# Reshaping a Minibinder for a Small Zinc Finger Protein

The target is a small CPxCG-related zinc finger protein from Roseobacteraceae: MNDIGVVQCDRHGQVQAAYLCQHLLAGLTDRSPRGVNWVTDENDAVNAWCDGCESYLLANGNEWNDRTEAHAQIKLVCRNCFDDFESFDTLKEAN

The starting binder is a helical design of 90 residues: LSLKELLGPKRFELFKKLLKRKLAENGIAYMFDAVMELINNVTKAKSFDDVMDKIQEEQKTHPIFKKMSPIAQAFHRQLIRAAYNEVMAQ

Structure prediction before any mutation:
Amino acid sequence: MNDIGVVQCDRHGQVQAAYLCQHLLAGLTDRSPRGVNWVTDENDAVNAWCDGCESYLLANGNEWNDRTEAHAQIKLVCRNCFDDFESFDTLKEAN
Amino acid sequence: LSLKELLGPKRFELFKKLLKRKLAENGIAYMFDAVMELINNVTKAKSFDDVMDKIQEEQKTHPIFKKMSPIAQAFHRQLIRAAYNEVMAQ
Repeated sequence: MNDIGVVQCDRHGQVQAAYLCQHLLAGLTDRSPRGVNWVTDENDAVNAWCDGCESYLLANGNEWNDRTEAHAQIKLVCRNCFDDFESFDTLKEAN
Repeated sequence: LSLKELLGPKRFELFKKLLKRKLAENGIAYMFDAVMELINNVTKAKSFDDVMDKIQEEQKTHPIFKKMSPIAQAFHRQLIRAAYNEVMAQ
């Protein structure tokens, strides 16, 4: 198993990586919706950021650069942890 | 200067141990050699911040890191900086 886009998760074992902004990780932890914007990269790793980071990107050239990366303070979880949060965030918005 | 030369041998060994620990804590222990390759490729830096700038440039062409998104590349740089900061707090 040599896939670069993989993380060893204590809960889920060996799963695709999900790189999140700090605000999404906090929302995952405290179960509060933050709005989710995400894409996958060439390694099938998820790259996700909250609506606040999306606004910050737009205000700062719509690029990941030193300023927007510092604001996001990227964290790493597994895809299954991300999917659990993403489903929760979506359901809370529907209410 | 390389990061080894900037830190000296004692602090560089501690840096490597802390970096390895931080990678393992994040479930990506297997990335240690690749991250050290980025670090060791930088040999003419003027400061730690210059090391980090040069690492960012190295990530664009490195066969492993070039396939990662900017966010994923930034995460690895954040771990390098975190390990450095912990060394300097010792």

The site combines hydrophobic target residues, including Tyr19, Trp49, Trp64, Ile74 and Leu76, with the acidic Asp66 and Glu69. The binder lays its fifth helix across this surface, presenting Ile71 and Phe75 to the hydrophobic part and pairing Arg77 with the target's Glu69. Binder residues Gly27, Ile28 and Tyr30 meet the target's N-terminal stretch.

All structures here, and every gain, loss or unchanged result, are computed estimates rather than measurements. Each candidate is compared with its parent, the best design up to that point.

## Candidate 1: I71F

With the replacement I71F, the modelled interface improves. In the binder's fifth helix, Ile71 sits among the target's Tyr19, Asn47, Trp49, Trp64 and Ile74. Phenylalanine keeps these neighbours and also reaches Leu20, Cys21 and Ala48, suggesting that its flat ring fills this aromatic pocket more completely. The backbones of binder Lys67 and Ala72 also gain hydrogen bonds to target Glu42 and Asn47, respectively. This candidate becomes the parent.

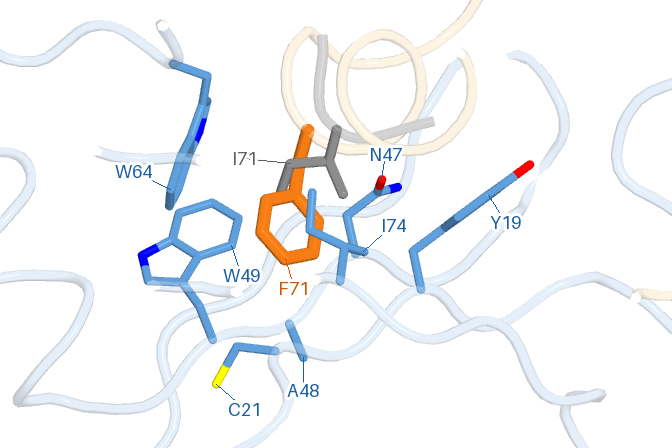
I71F is shown with the old side chain in gray, the new one in orange and target residues, including Tyr19, Trp49 and Trp64, in blue. These views use one predicted model apiece and draw its polar contacts as dashes; the text counts only contacts that most of the models share.

## Candidate 2: M88L

M88L leaves computed binding about the same. Position 88 lies near the end of the binder's fifth helix, where neither methionine nor leucine makes lasting contact with the target. The parent is kept.

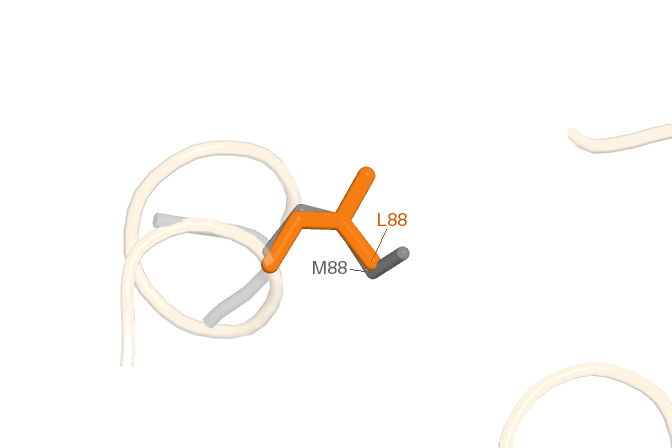
M88L is shown with no target residue close enough to draw.

## Candidate 3: Q56R, P70H and F75W

Combining Q56R, P70H and F75W makes the design less likely to bind, by the model. Binder position 56 trades a hydrogen bond to the backbone of target Trp64 for salt bridges with Asp66 and Glu69. The new His70 rests against target Trp64, which proline only grazes, and Trp75 keeps the same partners as phenylalanine.

However, binder Phe71 loses target Leu20 and Cys21, and binder Lys67 loses its backbone bond to Glu42. The larger side chains may lift the helix out of its seat, though no single replacement can be blamed. None is carried forward.

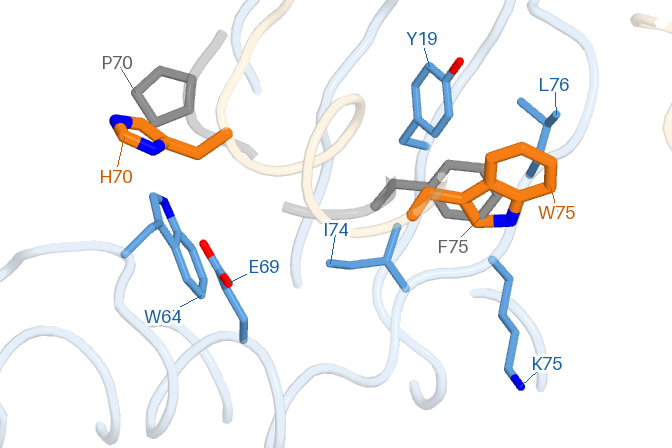
F75W and P70H appear with target residues including Tyr19, Trp64, Ile74 and Leu76.

## Candidate 4: P70A, F71E and R77S

Computed binding goes down sharply with P70A, F71E and R77S. The model cannot place this candidate reliably, so only the parent's contacts offer clues. Glutamate would bring a charge into the hydrophobic pocket that holds binder Phe71, and serine cannot reproduce the salt bridge from binder Arg77 to target Glu69. Either could be costly, while the share of P70A is unknown.

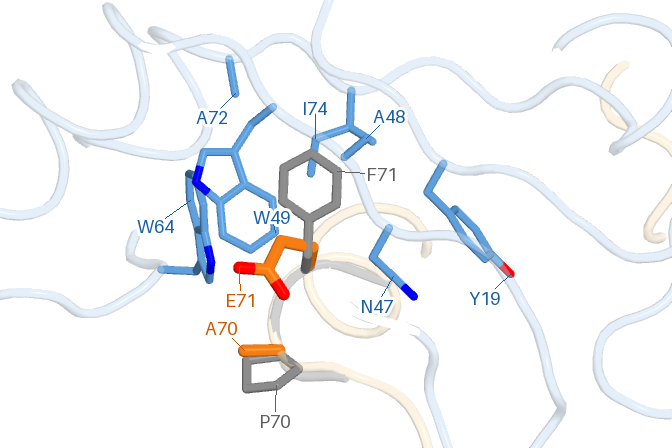
F71E and P70A are laid onto the parent's pose, near target Tyr19, Trp49, Trp64 and Ile74.

## Candidate 5: I28V

The modelled interface deteriorates with I28V. From a binder loop, Ile28 touches both Val7 and Leu76 of the target. Valine, shorter by one carbon, retains only Leu76. The extra reach of isoleucine appears useful for bridging the two strands, and it stays in the parent.

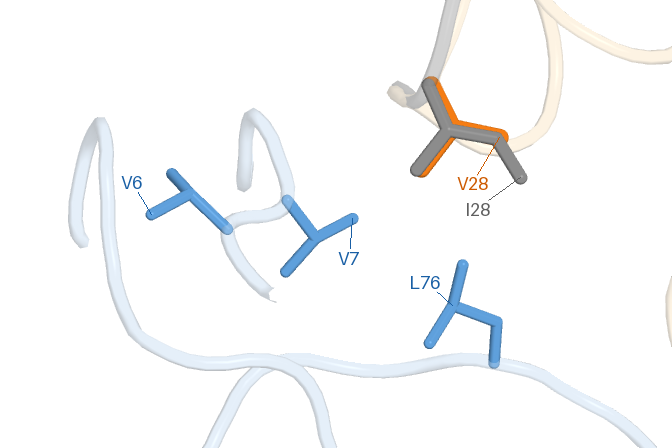
I28V is shown beside target Val6, Val7 and Leu76.

## Candidate 6: M68V, F71V and R77M

A candidate carrying M68V, F71V and R77M is far less likely to bind, by the model. Binder Val71 falls short of target Leu20, Cys21, Ala48 and Trp49, and binder Met77 gives up the salt bridge to Glu69. In the preceding binder loop, Val68 settles against target Ile4, while Lys67 shifts from target Glu42 to Asn43. An underfilled pocket and a missing charge pair are plausible causes, but their effects cannot be separated here.

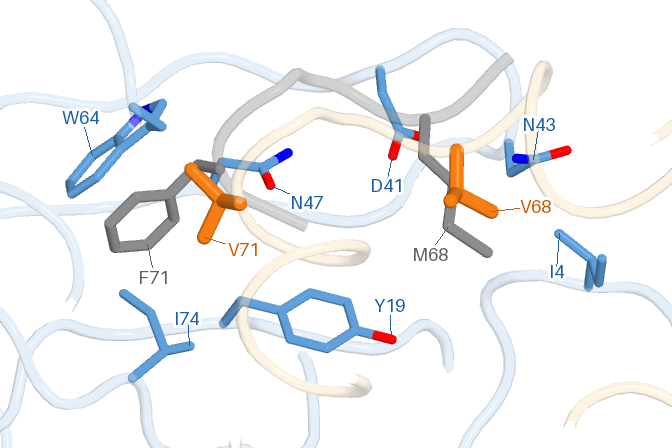
F71V and M68V are shown with target residues including Ile4, Tyr19, Asn47 and Trp64.

## Candidate 7: D53N

D53N makes no appreciable difference to the modelled interface. Asp53, in the binder's fourth helix, lies near the target's Asp66, and neutral asparagine removes this meeting of like charges without forming a lasting contact. The repulsion may be mild, perhaps because water screens it. The parent keeps Asp53.

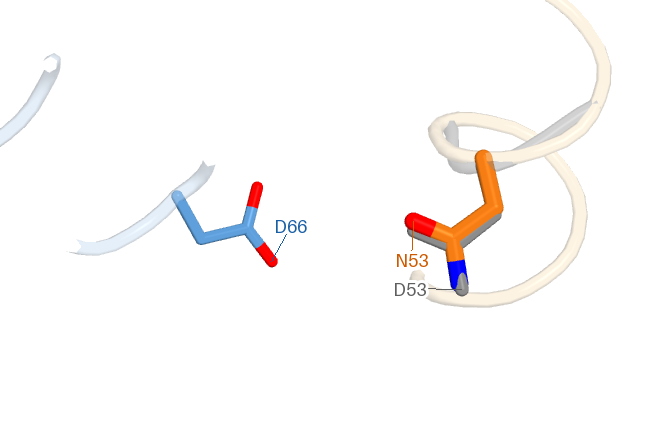
D53N is shown near target Asp66.

## Candidate 8: F71W

With F71W, computed binding goes down steeply. Tryptophan keeps most of the pocket contacts, adds a hydrogen bond to the backbone of target Tyr19 and reaches target Ala72. Yet it loses target Leu20, and the binder's backbone bonds to target Glu42 and Asn47 disappear. The double ring is probably too bulky to fit without displacing the neighbouring binder backbone. A side chain can gain contacts of its own at the expense of the wider interface.

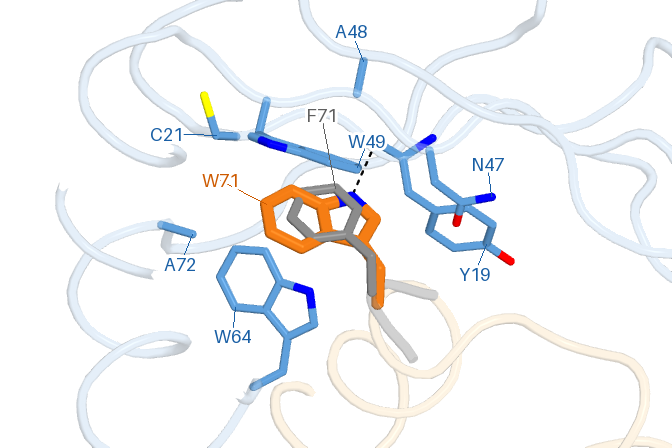
F71W is shown among target residues including Tyr19, Trp49, Trp64 and Ala72.

## Candidate 9: Y30N, Q56K and S69A

Together, Y30N, Q56K and S69A make the design more likely to bind, by the model. In the binder's third helix, Tyr30 lies along target residues Ile4 to Val6, whereas asparagine contacts target Asn2 and hydrogen-bonds to its backbone. In the fourth helix, Lys56 preserves glutamine's bond to the backbone of target Trp64 and adds a salt bridge with Glu63. Binder Ala69 rests against target Asn47, giving up serine's hydrogen bond.

Adding a charge pair while keeping an existing bond is an attractive explanation, but the gain belongs to the whole set. All three replacements join I71F in the new parent.

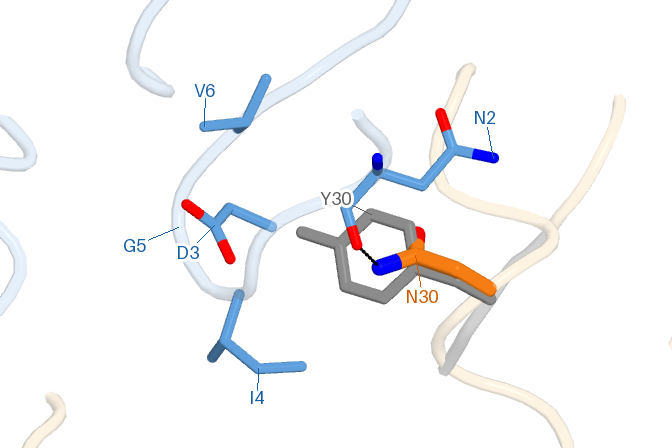
Y30N is shown alongside target residues Asn2 through Val6.

## Candidate 10: L14R

Computed binding holds steady with L14R. Neither leucine nor arginine engages the target from this spot in the binder's second helix, so the added positive charge finds no acidic partner there. The replacement is not kept.

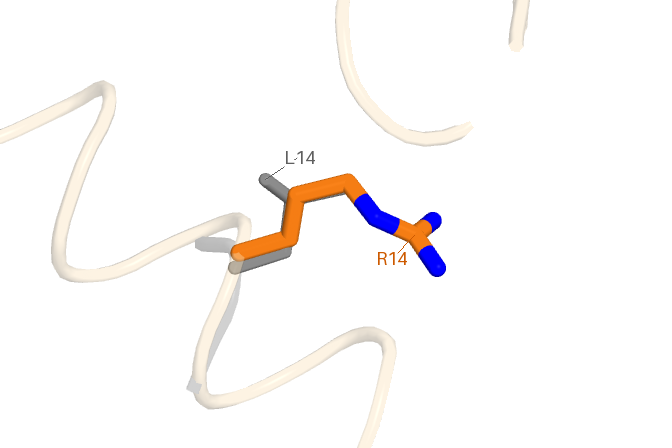
L14R is shown with no target residue in range.

## Candidate 11: K56I, F75E and R81M

The modelled interface deteriorates severely under K56I, F75E and R81M, and no dependable bound arrangement emerges. In the parent, Lys56 and Arg81 pair with target Glu63 and Asp66, while Phe75 covers target Tyr19, Ile74, Lys75 and Leu76. This candidate removes both positive charges and puts a negative one over a largely hydrophobic patch. Poorer packing and repulsion from the acidic target may both contribute.

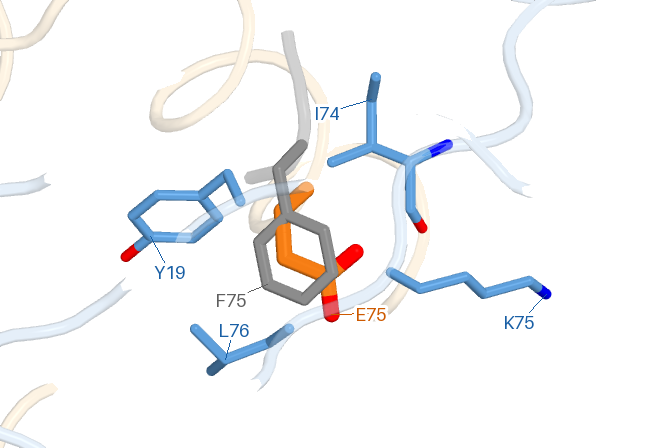
F75E is shown with target Tyr19, Ile74, Lys75 and Leu76.

## Candidate 12: K44Y

The K44Y candidate is about as likely to bind as its parent, by the model. This binder loop position has no persistent target partner as either lysine or tyrosine, and the parent stands.

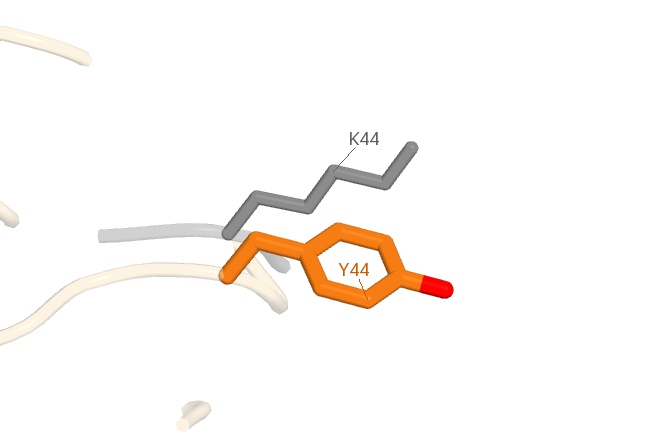
K44Y is shown without any nearby target residue.

## Candidate 13: F75M

F75M sends computed binding down. Methionine still touches the target's Tyr19, Ile74 and Leu76 but loses Lys75. A thin, flexible chain probably covers this patch less well than a broad, rigid ring. Because the replacement is made alone, it suggests that being hydrophobic is not all that matters at binder position 75.

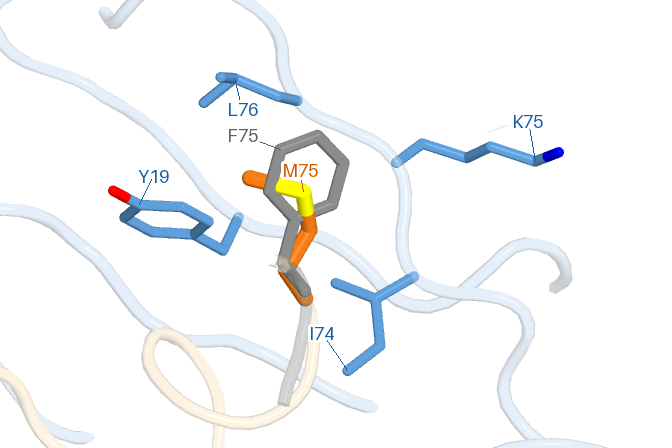
F75M is shown facing target Tyr19, Ile74, Lys75 and Leu76.

## Candidate 14: K54Y

With K54Y, the modelled interface is essentially unchanged. Although the binder's fourth helix reaches the target through Lys56, neither side chain at position 54 does so. Residues two apart on a helix face nearly opposite ways, which likely explains the difference. Lys54 stays.

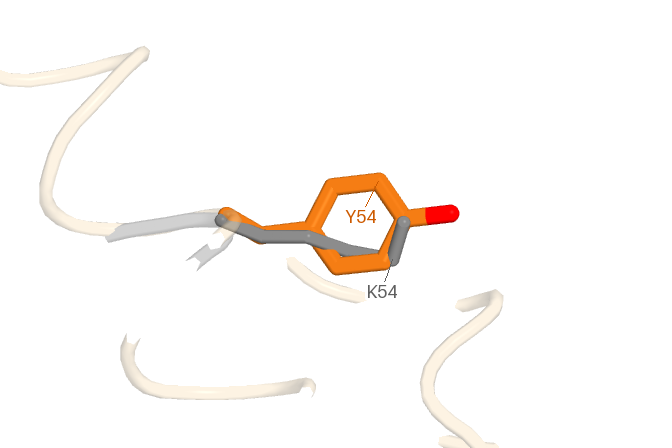
K54Y is shown with no target residue near enough to include.

## Candidate 15: I28V, M52L and F71M

I28V, M52L and F71M together bring a large drop in computed binding. Binder Met71 retains most of the pocket and makes a backbone hydrogen bond to target Asn47, but loses Tyr19. Binder Val28 loses target Val7 and only brushes Leu76, while position 52 has no lasting target contact before or after. The bond from binder Gly27 to target Gln8 and the salt bridge from binder Lys56 to target Glu63 also vanish. Since I28V is unfavorable alone in an earlier parent, the loss cannot simply be assigned to Met71.

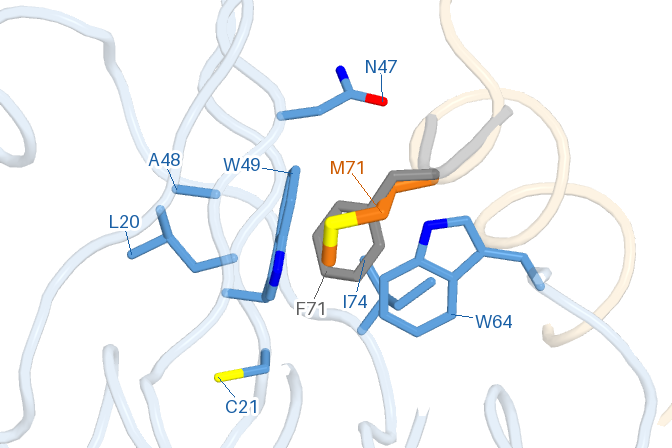
F71M is shown among target residues including Leu20, Cys21, Trp49 and Trp64.

## Candidate 16: F12Y, N41K and K44Y

Computed binding stays roughly level after F12Y, N41K and K44Y. These positions lie in the binder's second helix, third helix and a loop, respectively, and none holds a contact with the target in either form. The parent remains as it is.

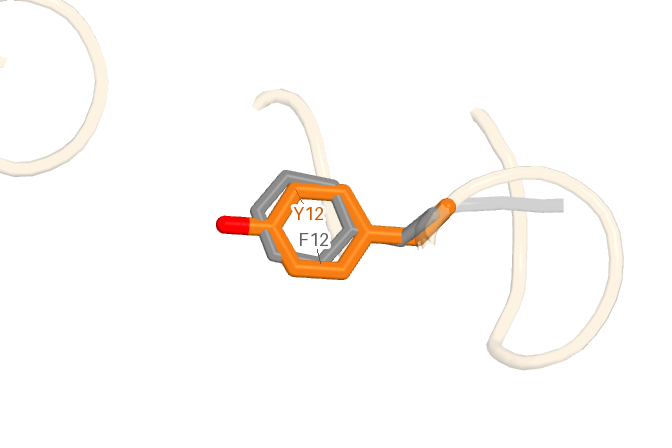
F12Y is shown with no target residue close by.

## Candidate 17: G27P

G27P makes the design much less likely to bind, by the model. The contacts do not explain this: the binder loop keeps a backbone hydrogen bond with target Gln8, and new contacts appear, including a backbone bond from binder Ala29 to target Val6. Glycine can adopt backbone angles that proline cannot, so strain in the loop is one possibility. Gly27 is retained.

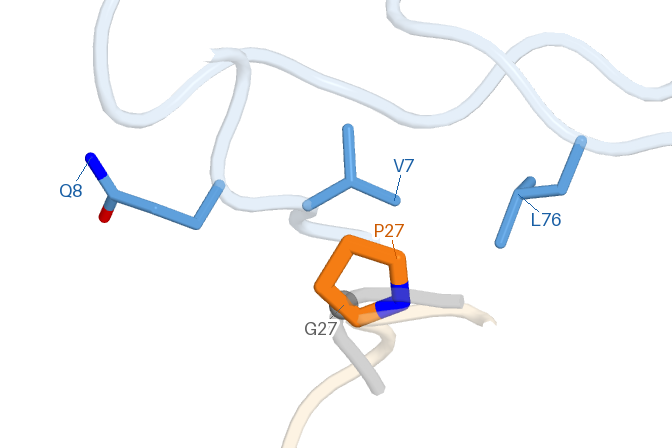
G27P is shown next to target Val7, Gln8 and Leu76.

## Candidate 18: I28E, I64L and F75L

When I28E, I64L and F75L are combined, the modelled interface deteriorates. Binder Glu28 keeps target Leu76 and hydrogen-bonds to Tyr19, but leaves Val7. Binder Leu75 holds target Tyr19 and Ile74 while losing Lys75 and Leu76, and binder Leu64 touches target Ile4 just as isoleucine does.

Elsewhere, the binder loses its backbone bond to target Gln8, and its Asp49 comes near the like charge of target Asp66. Thinner packing at binder positions 28 and 75 would fit the earlier single replacements, though neither is isolated here.

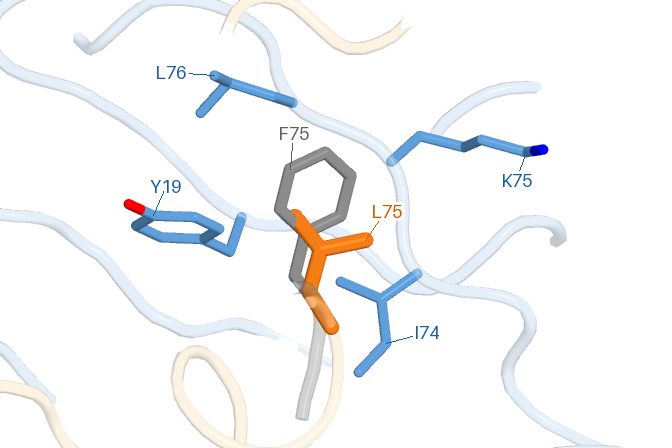
F75L is shown beside target Tyr19, Ile74, Lys75 and Leu76.

## Candidate 19: K66S

K66S has little effect on computed binding. From this binder loop, lysine and serine alike only skim the target's Glu42, so the positive charge seems to contribute little despite the nearby acid. The replacement is not adopted.

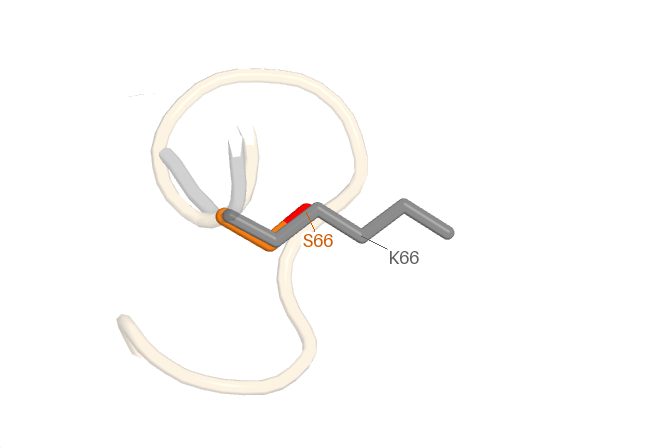
K66S is shown with no target residue within drawing distance.

## The resulting design

The best design is candidate 9, which carries Y30N, Q56K, S69A and I71F: LSLKELLGPKRFELFKKLLKRKLAENGIANMFDAVMELINNVTKAKSFDDVMDKIKEEQKTHPIFKKMAPFAQAFHRQLIRAAYNEVMAQ

By the model, it is far more likely to bind than the starting design, and its interface is predicted with confidence.

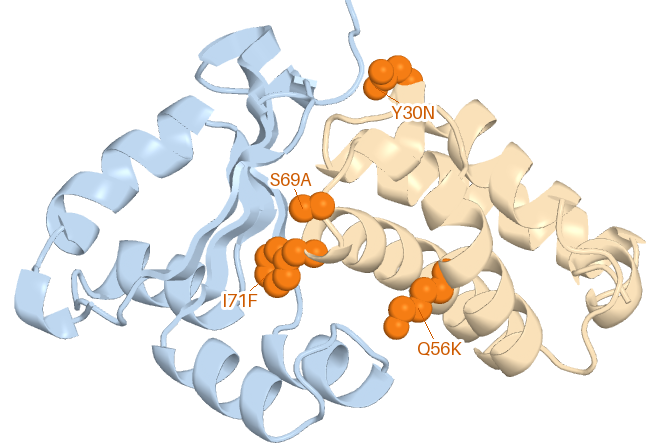
The whole final complex is shown with the target in pale blue, the binder in pale orange and the side chains of Y30N, Q56K, S69A and I71F as orange spheres.

## What this target wants from a binder

The predictions favor two phenylalanines on one face of the binder's fifth helix. Phe71 fills the pocket lined by target Tyr19, Trp49, Trp64 and Ile74, where isoleucine seems too small and tryptophan too large. Phe75 covers target Tyr19 and Ile74 to Leu76, and outperforms methionine. Every combination that replaces either ring fares worse, and those placing glutamate there lose a reliable pose.

Beside this core, the model prefers binder Gly27 to proline and Ile28 to valine, preserving a loop that bonds to target Gln8 and spans Val7 and Leu76. At the rim, the favored design sets positive Lys56, Arg77 and Arg81 against target Glu63, Glu69 and Asp66, respectively. These charges are never tested singly, and Lys56 shares its support with Asn30 and Ala69.

The predictions argue against shrinking or charging the hydrophobic anchors, and against extra bulk that disturbs the binder's backbone bonds to target Glu42 and Asn47. Replacements away from the interface leave computed binding about where it is.